An antibody against ferrous iron transport protein A

A phenylalanine in a short helix near the N-terminus is the landmark of this site on ferrous iron transport protein A, from a Bacillota bacterium. Our binder is an antibody Fv, with residues numbered sequentially along each chain. All structures and binding outcomes here are computational estimates, and none has been measured.

The target: MPLPFAPIGKQLRIVKIRGEEKNNKHLAALGLVPGESILLMSEQNGAVVINVKESRLGLDRAVSMGIEVVVIA

The starting antibody: VH: QVQLVESGGGVVQPGRSLRLSCAASGFTVSSYRMHWVRQAPGKGLEWVAVISYKQSLQYYADSVKGRFTISRDNSKNTLYLQMNSLRAEDTAVYYCARGYIDGGIRLTPFDIWGQGTMVTVSS VL: DIQMTQSPSTLSASVGDRVTITCRASQSIYTELAWYQQKPGKAPKLLIYKSSSLFSGVPLRFSGSGSGTEFTLTISSLQPDDFATYYCQQYNGILTFGQGTKVEIK

Folding the sequences together gives this model.
């Protein structure tokens, strides 16, 4: 499911990242790659706040809708 | 009391367009995730699209992406599916469905379904 | 995408029989699985969500179990109203359904 549709507070795993190669490289530099575990902290109109590793990150709607996740816990 | 009623199905030629409507009563559509699900004759169920509650985020199955648009009109409490560039494989009964909320937690399974409207795409 | 495979595709049974339907996911879906009942010409009805939670108004003879990749719907004593097609649905990723299991009169 796209990240904004995922349950808040559940452990998630990234399964696919869609979008422009330039943006995907930026996300990879921040640790957002397929296989990575993340936590969805909040969501408003597609904009999200997540925890990845020990960092809190804000993603806009265009980016978050391109991140496909599954619940793992 | 809670009800979904689809309309707008029919027989159309390939390449044409149709707009389906789903009128809701007994609840406010903008408070729920709303979905379209289709079922080809004699086949299983296929999820088509979702529109999020309040913040009109949309997401589509790959088979319809770029051709179908899900929307809603809050003043009419009605969900829509605009279907463009129709193909024979789009032939199905189309259901609208409501995403379940259990104790304030939004789940994805569908607790309310409409009766369905038939779309036939043939030459 | 997460593929859901139901087994069996068709099941013949008599009133009073214990019926078991299995649903297998191509990858772990945790407990994010629902079961639906559908009769000819009608929309599906939700029976079970989160693998084992009984939806409101569903008879107690219906139960669900499983986690990860293997899930089961059980009807403890089949009733005339239970002859229908049953679908599992995962909602851990992009929504997908099993192909259905038709339960018919023996």
């Amino acid at each position: 499911m796209p990240l904004p549709f995922a349950p808040i507070g559940k452990q998630l795993r990234i399964v696919k990242i869609r979008g422009e190669e330039k943006n995907n490289k930026h996300l990879a530099a921040l640790g957002l790659v397929p296989g990575e575990s993340i936590l969805l902290m909040s969501e408003q109109n597609g904009a999200v706040v997540i925890n990845v590793k020990e960092s809190r990150l804000g993603l806009d709607r265009a980016v978050s809708m391109g991140i496909e996740v599954v619940v793992i816990a | 009391q809670v009800q979904l009623v689809e309309s707008g199905g029919g027989v159309v030629q390939p390449g044409r367009s149709l707009r389906l409507s789903c009128a809701a009563s007994g609840f406010t559509v903008s408070s729920y995730r709303m979905h379209w699900v289709r079922q080809a004759p004699g086949k299983g169920l296929e999820w088509v699209a979702v529109i999020s509650y309040k913040q009109s985020l949309q997401y589509y199955a790959d088979s319809v992406k770029g051709r179908f648009t899900i929307s809603r009109d809050n003043s009419k409490n009605t969900l829509y599916l605009q279907m463009n560039s129709l193909r024979a494989e789009d032939t199905a009964v189309y259901y609208c469905a409501r995403g379940y909320i259990d104790g304030g937690i939004r789940l994805t399974p569908f607790d309310i379904w409409g009766q369905g409207t038939m779309v036939t795409v043939s030459s | 995408d997460i593929q859901m495979t139901q087994s069996p595709s068709t099941l013949s049974a008599s009133v009073g029989d214990r019926v078991t339907i299995t649903c297998r996911a191509s990858q772990s879906i945790y407990t994010e699985l629902a079961w639906y009942q559908q009769k000819p010409g009608k929309a599906p009805k939700l029976l079970i969500y989160k693998s084992s939670s009984l939806f409101s108004g569903v008879p107690l003879r219906f139960s669900g179990s499983g986690s990860g990749t293997e899930f089961t719907l059980t009807i403890s004593s089949l009733q005339p109203d239970d002859f229908a097609t049953y679908y599992c649905q995962q909602y851990n990723g992009i929504l997908t359904f099993g192909q259905g299991t038709k339960v018919e009169i023996k």

At the outset, heavy R33, V50, S52, L57 and Y59 surround that phenylalanine, target F5. Light N92 and Y30 lie against the target's C-terminal strand, at V70, V71 and A73. Each round mutates the parent, meaning the best design so far, and is compared with it.

Round 1. Light N92W seems to diminish predicted affinity. The asparagine in CDR-L3 rests against target V70 and V71 and hydrogen-bonds to the V71 backbone. With tryptophan, the complex cannot be modelled with confidence, so its contacts are unknown. The ring may be too large to sit so near the strand. We keep the parent.

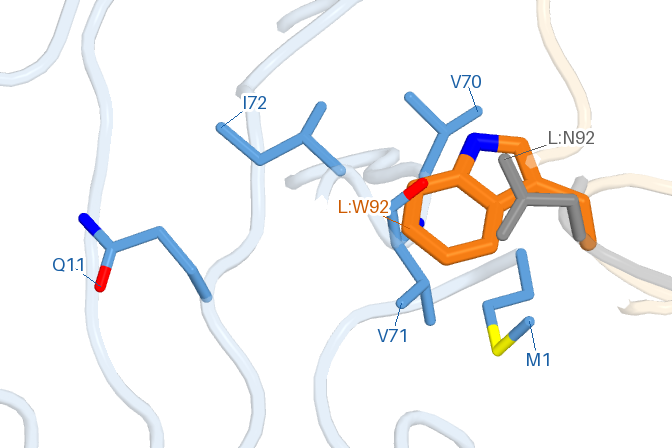
Light N92W near target V70, V71 and I72, with the variant laid onto the parent's pose, the old side chain in gray, the new in orange and target residues in blue. The close-ups each come from a single predicted structure, whose polar contacts are dashed; the text follows the consensus of the predictions, so the two can differ.

Round 2. With light N92S, the binder is predicted to outperform the parent by a wide margin. Serine gives up asparagine's packing but still hydrogen-bonds to the backbone of target V71, and now the two main chains bond directly as well. Light E32 gains a salt bridge to target K10 and packs against V71, while heavy L57 loses target P4 and M65. The shorter side chain probably lets the loop settle closer to the strand. This is the new parent.

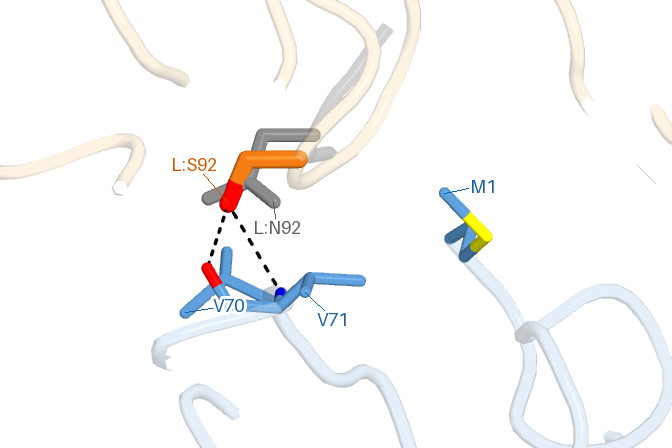
Light N92S beside target V70 and V71.

Round 3. For heavy S52Y with light I94Y, predicted affinity is far lower than the parent's. Heavy Y52 keeps serine's contact with target F5 and adds packing and a hydrogen bond to E43. Light Y94 loses isoleucine's contact with target E68 and only grazes M1, and heavy L57 leaves target N45. Either ring could be responsible, and a new hydrogen bond is no guarantee of improvement. Both are dropped.

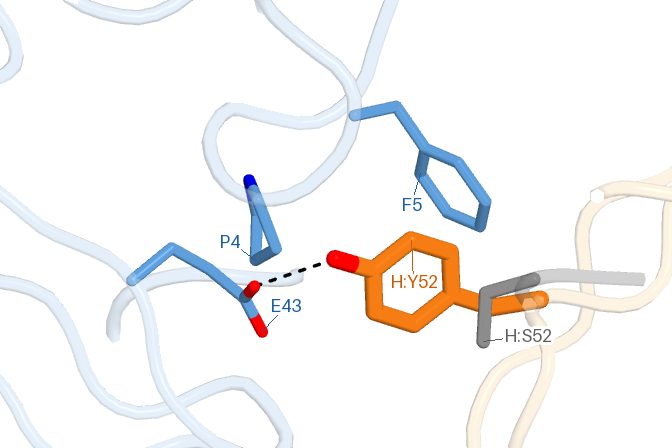
Heavy S52Y with target P4, F5 and E43.

Round 4. Introducing light Y30M lowers the binder's predicted affinity. Both side chains lie against target I72 and A73, so the contacts do not explain the loss. A flat, rigid ring may cover the strand's end better than flexible methionine. Tyrosine stays in CDR-L1.

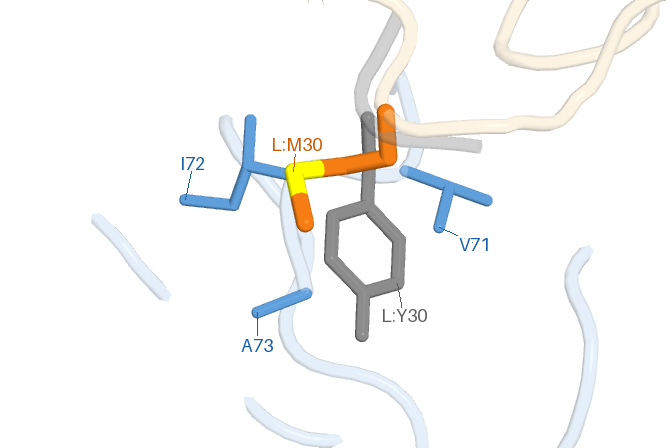
Light Y30M next to target I72 and A73.

Round 5. Light S92R probably makes a much worse binder, going by the prediction. Serine's hydrogen bonds to target V71 give way to a complex with no reliable placement. As with tryptophan, a large side chain seems hard to accommodate where the backbones meet. Serine remains.

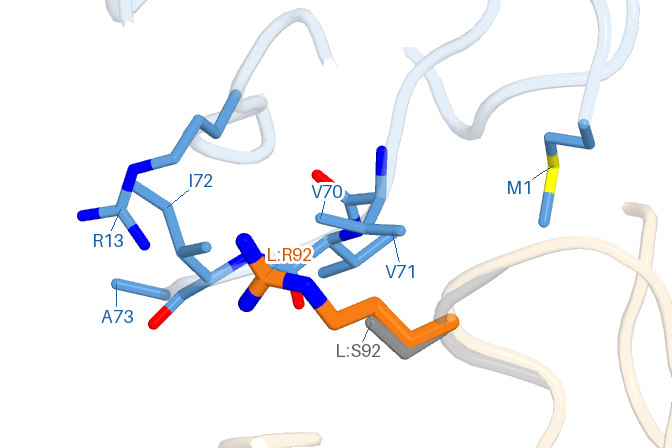
Light S92R, laid onto the parent's pose, near target R13, V70 and V71.

Round 6. Heavy R106P with light L95P seems to enhance predicted affinity. Heavy R106, in CDR-H3, only brushes target P7, I8 and E43, and its replacement makes no lasting contact. Light P95 just reaches target M1, which leucine did not. Meanwhile light I94 gains target M1, heavy L57 regains M65, and heavy Y59 loses F5. Proline restricts the backbone and may help shape these loops, though we cannot credit either mutation alone. Both carry forward.

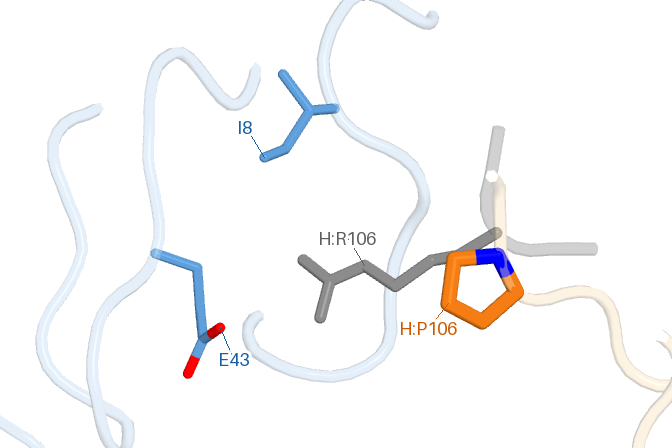
Heavy R106P with target I8 and E43.

Round 7. Given heavy R33N and light S92A, the binder is expected to perform like the parent. Heavy N33 barely reaches target F5, losing arginine's packing and its hydrogen bond to the backbone. Light A92 keeps the main-chain bond to target V71 and trades the hydroxyl's bond for packing, while light I94 loses target M1. Neither side-chain bond looks essential, although the mutations could offset each other. The parent stands.

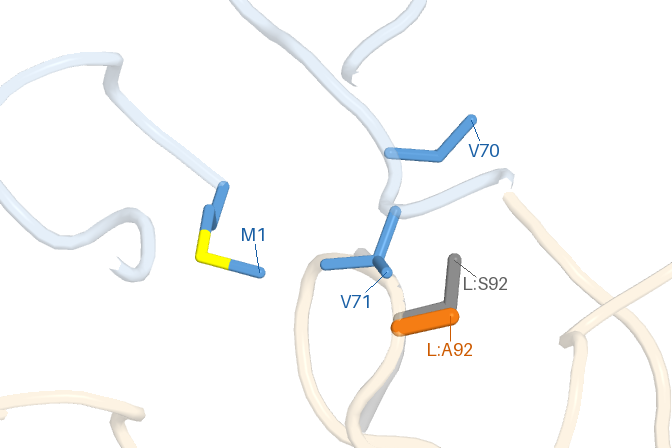
Light S92A beside target V70 and V71.

Round 8. For heavy P109L, predicted affinity comes out higher than the parent's. Neither residue holds a contact with the target, but nearby heavy I105 now packs against target P7. Removing this proline may free CDR-H3 to present its hydrophobic tip more closely. The leucine is adopted.

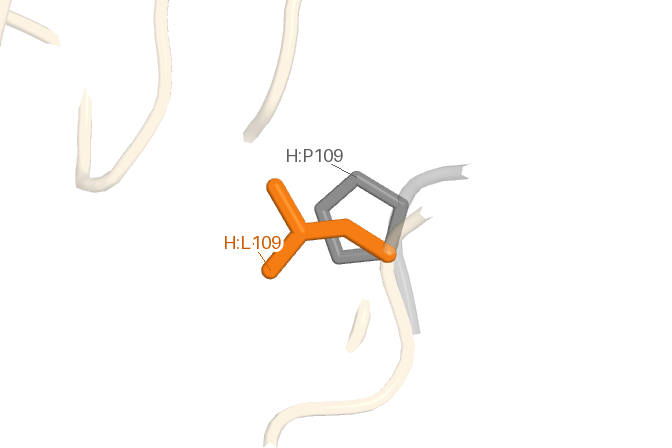
Heavy P109L, with no target residue close enough to draw.

Round 9. Introducing heavy R33H leaves predicted affinity about where it was. Histidine still packs on target F5 but lacks arginine's hydrogen bond to its backbone, and heavy L57 loses target M65. Together with round 7, this suggests that the CDR-H1 position has some latitude. We stay with arginine.

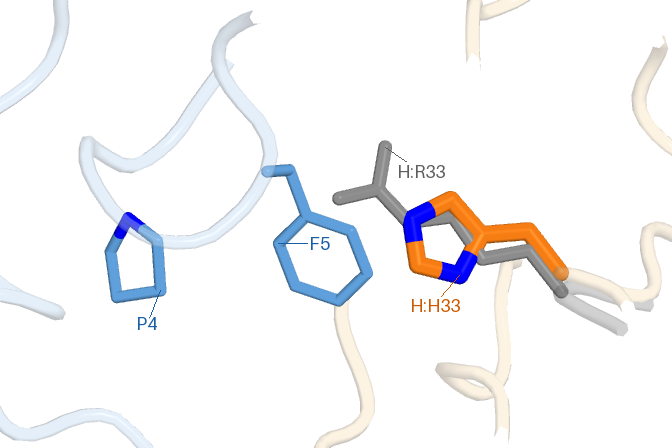
Heavy R33H beside target P4 and F5.

Round 10. Heavy V29F/Q55G is probably a better binder, by the computed estimate. Position 29 has no steady target contact before or after, and glycine removes glutamine's packing against target N45. Heavy R33, however, gains a hydrogen bond to the backbone of target P4. Phenylalanine might support CDR-H1 from within, or glycine might ease the CDR-H2 turn, but their effects are not separated. The pair joins the parent.

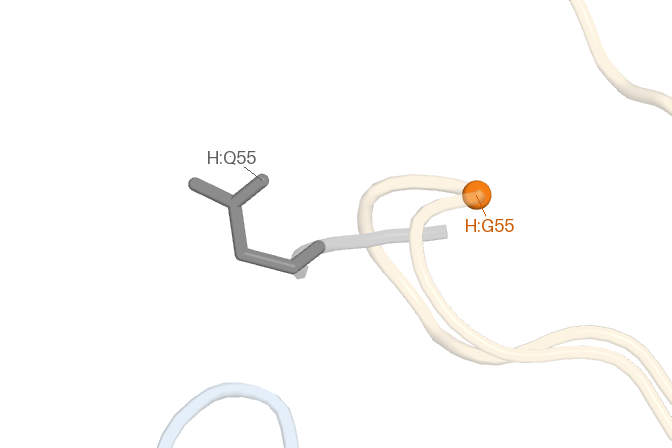
Heavy Q55G, with the old binder laid onto the new pose and no target residue close enough to draw.

Round 11. Light S92A, this time alone, seems to leave predicted affinity intact. The hydroxyl's hydrogen bond disappears, while the main-chain bond to target V71 survives. That points to small size and backbone pairing as the useful features here. With no clear gain, serine is retained.

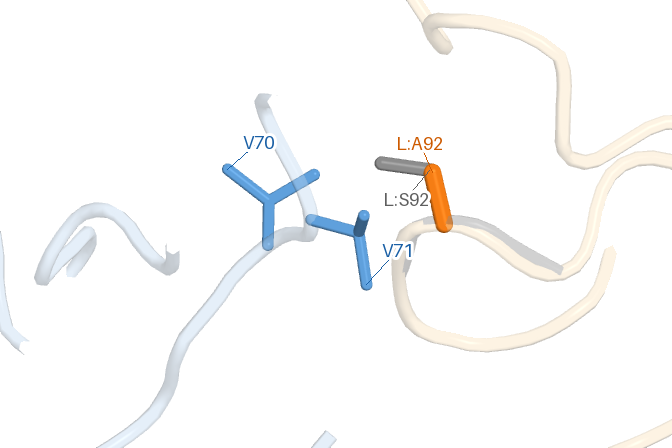
Light S92A with target V70 and V71.

Round 12. With heavy S52L/K54R, the binder is predicted to fall far short of the parent. Leucine touches target F5 as serine did, and arginine loses lysine's faint contact with target N45. Heavy Y59 regains target F5, but heavy W47 loses M1 and heavy L57 loses G46. Both attempts to enlarge position 52 fare badly, which suggests crowding beside F5, though each comes with a second mutation. The parent is unchanged.

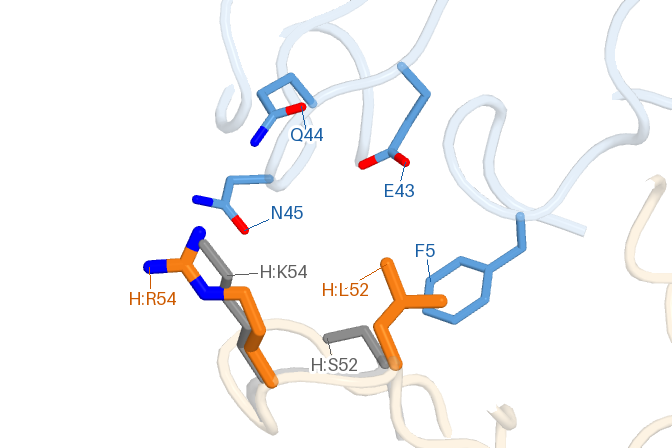
Heavy S52L/K54R near target F5, E43 and N45.

Round 13. For heavy L57F, predicted affinity is similar to the parent's. Phenylalanine covers the same broad patch as leucine: target P4, F5, N45, G46, R61 and M65. Heavy Y59 picks up target F5 and light P95 packs on M1, but light E32 loses its salt bridge to K10. The patch apparently accepts either hydrophobic shape. Leucine stays.

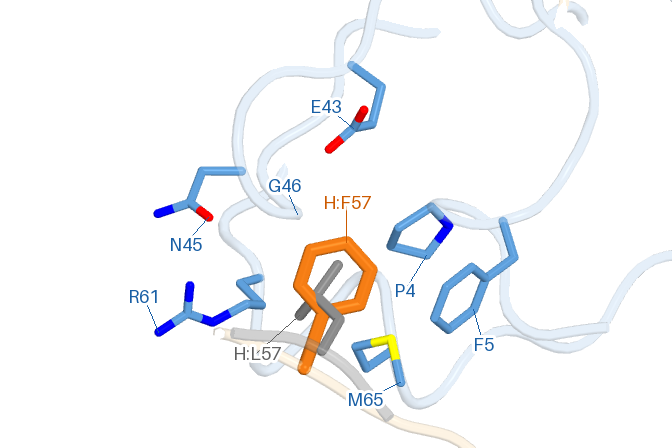
Heavy L57F among target P4, F5, N45, G46, R61 and M65.

Round 14. Introducing light S92N, a return to the starting residue, lowers predicted affinity. Asparagine again packs against target V70 and V71 and bonds to the V71 backbone, but the bond between main chains is gone. Heavy Y59 gains a hydrogen bond to target E68, and heavy W47 loses M1. Even this modest bulk seems to hold the backbones apart, so we keep serine.

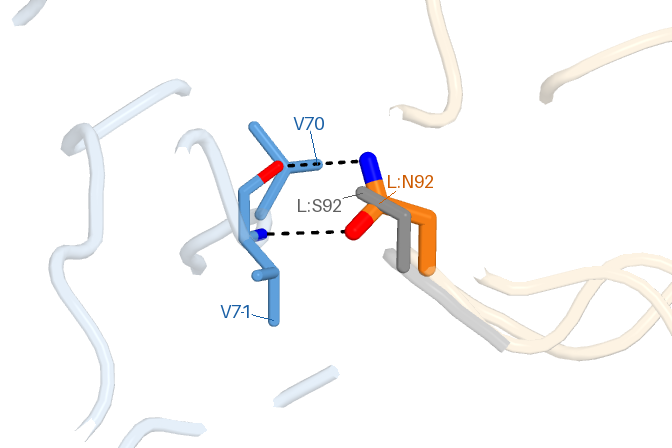
Light S92N against target V70 and V71.

Round 15. Heavy S56H is probably a neutral change for predicted binding. Histidine, like serine, only skims target N45 and R61, so this CDR-H2 position likely has room to spare. The mutation is not kept.

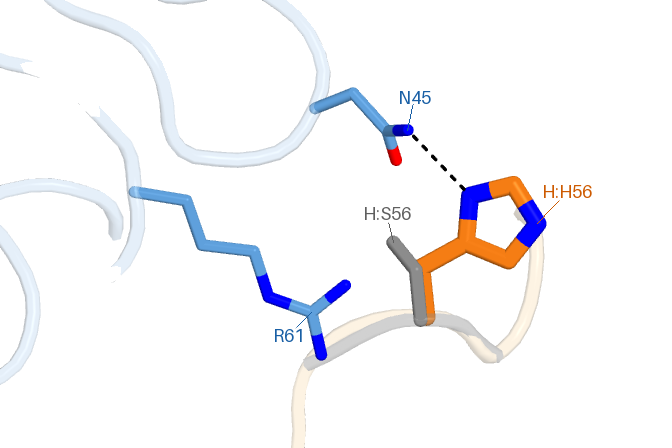
Heavy S56H near target N45 and R61.

Round 16. Heavy S56A/T108N seems to preserve predicted affinity. Alanine is as loosely engaged with target N45 and R61 as serine. At heavy 108, threonine's slight contact with target M1 and F5 becomes a hydrogen bond from asparagine to the F5 backbone. Light P95 packs on target M1, but heavy R33 loses its bond to P4, so gains and losses may cancel. Neither mutation is taken up.

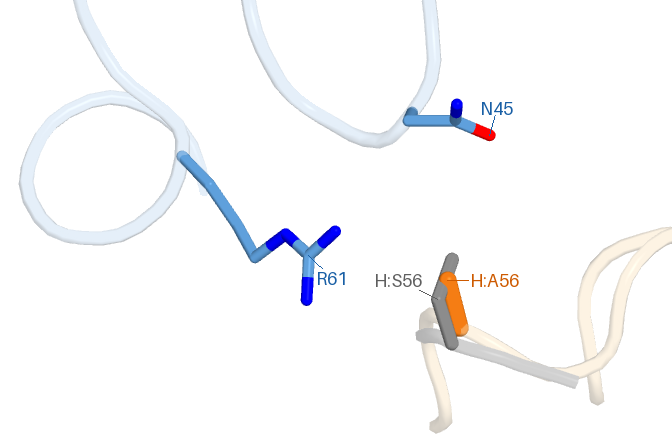
Heavy S56A near target N45 and R61.

The best design overall is the one from round 10, carrying heavy V29F/Q55G/R106P/P109L and light N92S/L95P. Its interface is modelled with confidence, and it is predicted to bind far better than the starting antibody.

Its sequence: VH: QVQLVESGGGVVQPGRSLRLSCAASGFTFSSYRMHWVRQAPGKGLEWVAVISYKGSLQYYADSVKGRFTISRDNSKNTLYLQMNSLRAEDTAVYYCARGYIDGGIPLTLFDIWGQGTMVTVSS VL: DIQMTQSPSTLSASVGDRVTITCRASQSIYTELAWYQQKPGKAPKLLIYKSSSLFSGVPLRFSGSGSGTEFTLTISSLQPDDFATYYCQQYSGIPTFGQGTKVEIK

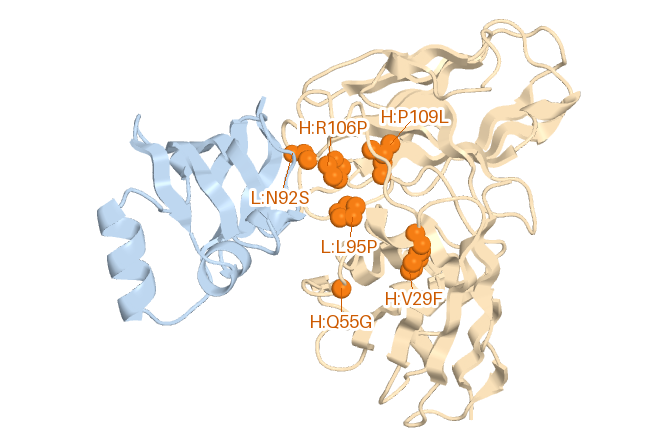
The final complex, with the target in pale blue, the binder in pale orange and side chains that differ from the start as orange spheres.

So what does this target want? The predictions favor a small residue at light 92, serine or alanine, whose backbone can pair with target V71. Beside it, tyrosine is preferred to methionine at light 30, over target I72 and A73, while light E32 offers an acid to K10. Around target F5, they favor leucine or phenylalanine at heavy 57, supported by heavy V50, a small S52 and a fairly tolerant position 33. Hydrophobic side chains cover the rest of the target's N-terminus: heavy I105 and L107 on P7, heavy Y59 on P2, and heavy W47 and light I94 on M1.

Loop residues with little or no target contact also deserve attention, as heavy P109L shows, whereas the changes tried at heavy 56 make little predicted difference. Above all, the predictions argue against asparagine, tryptophan or arginine at light 92 and, more tentatively, against added bulk at heavy 52.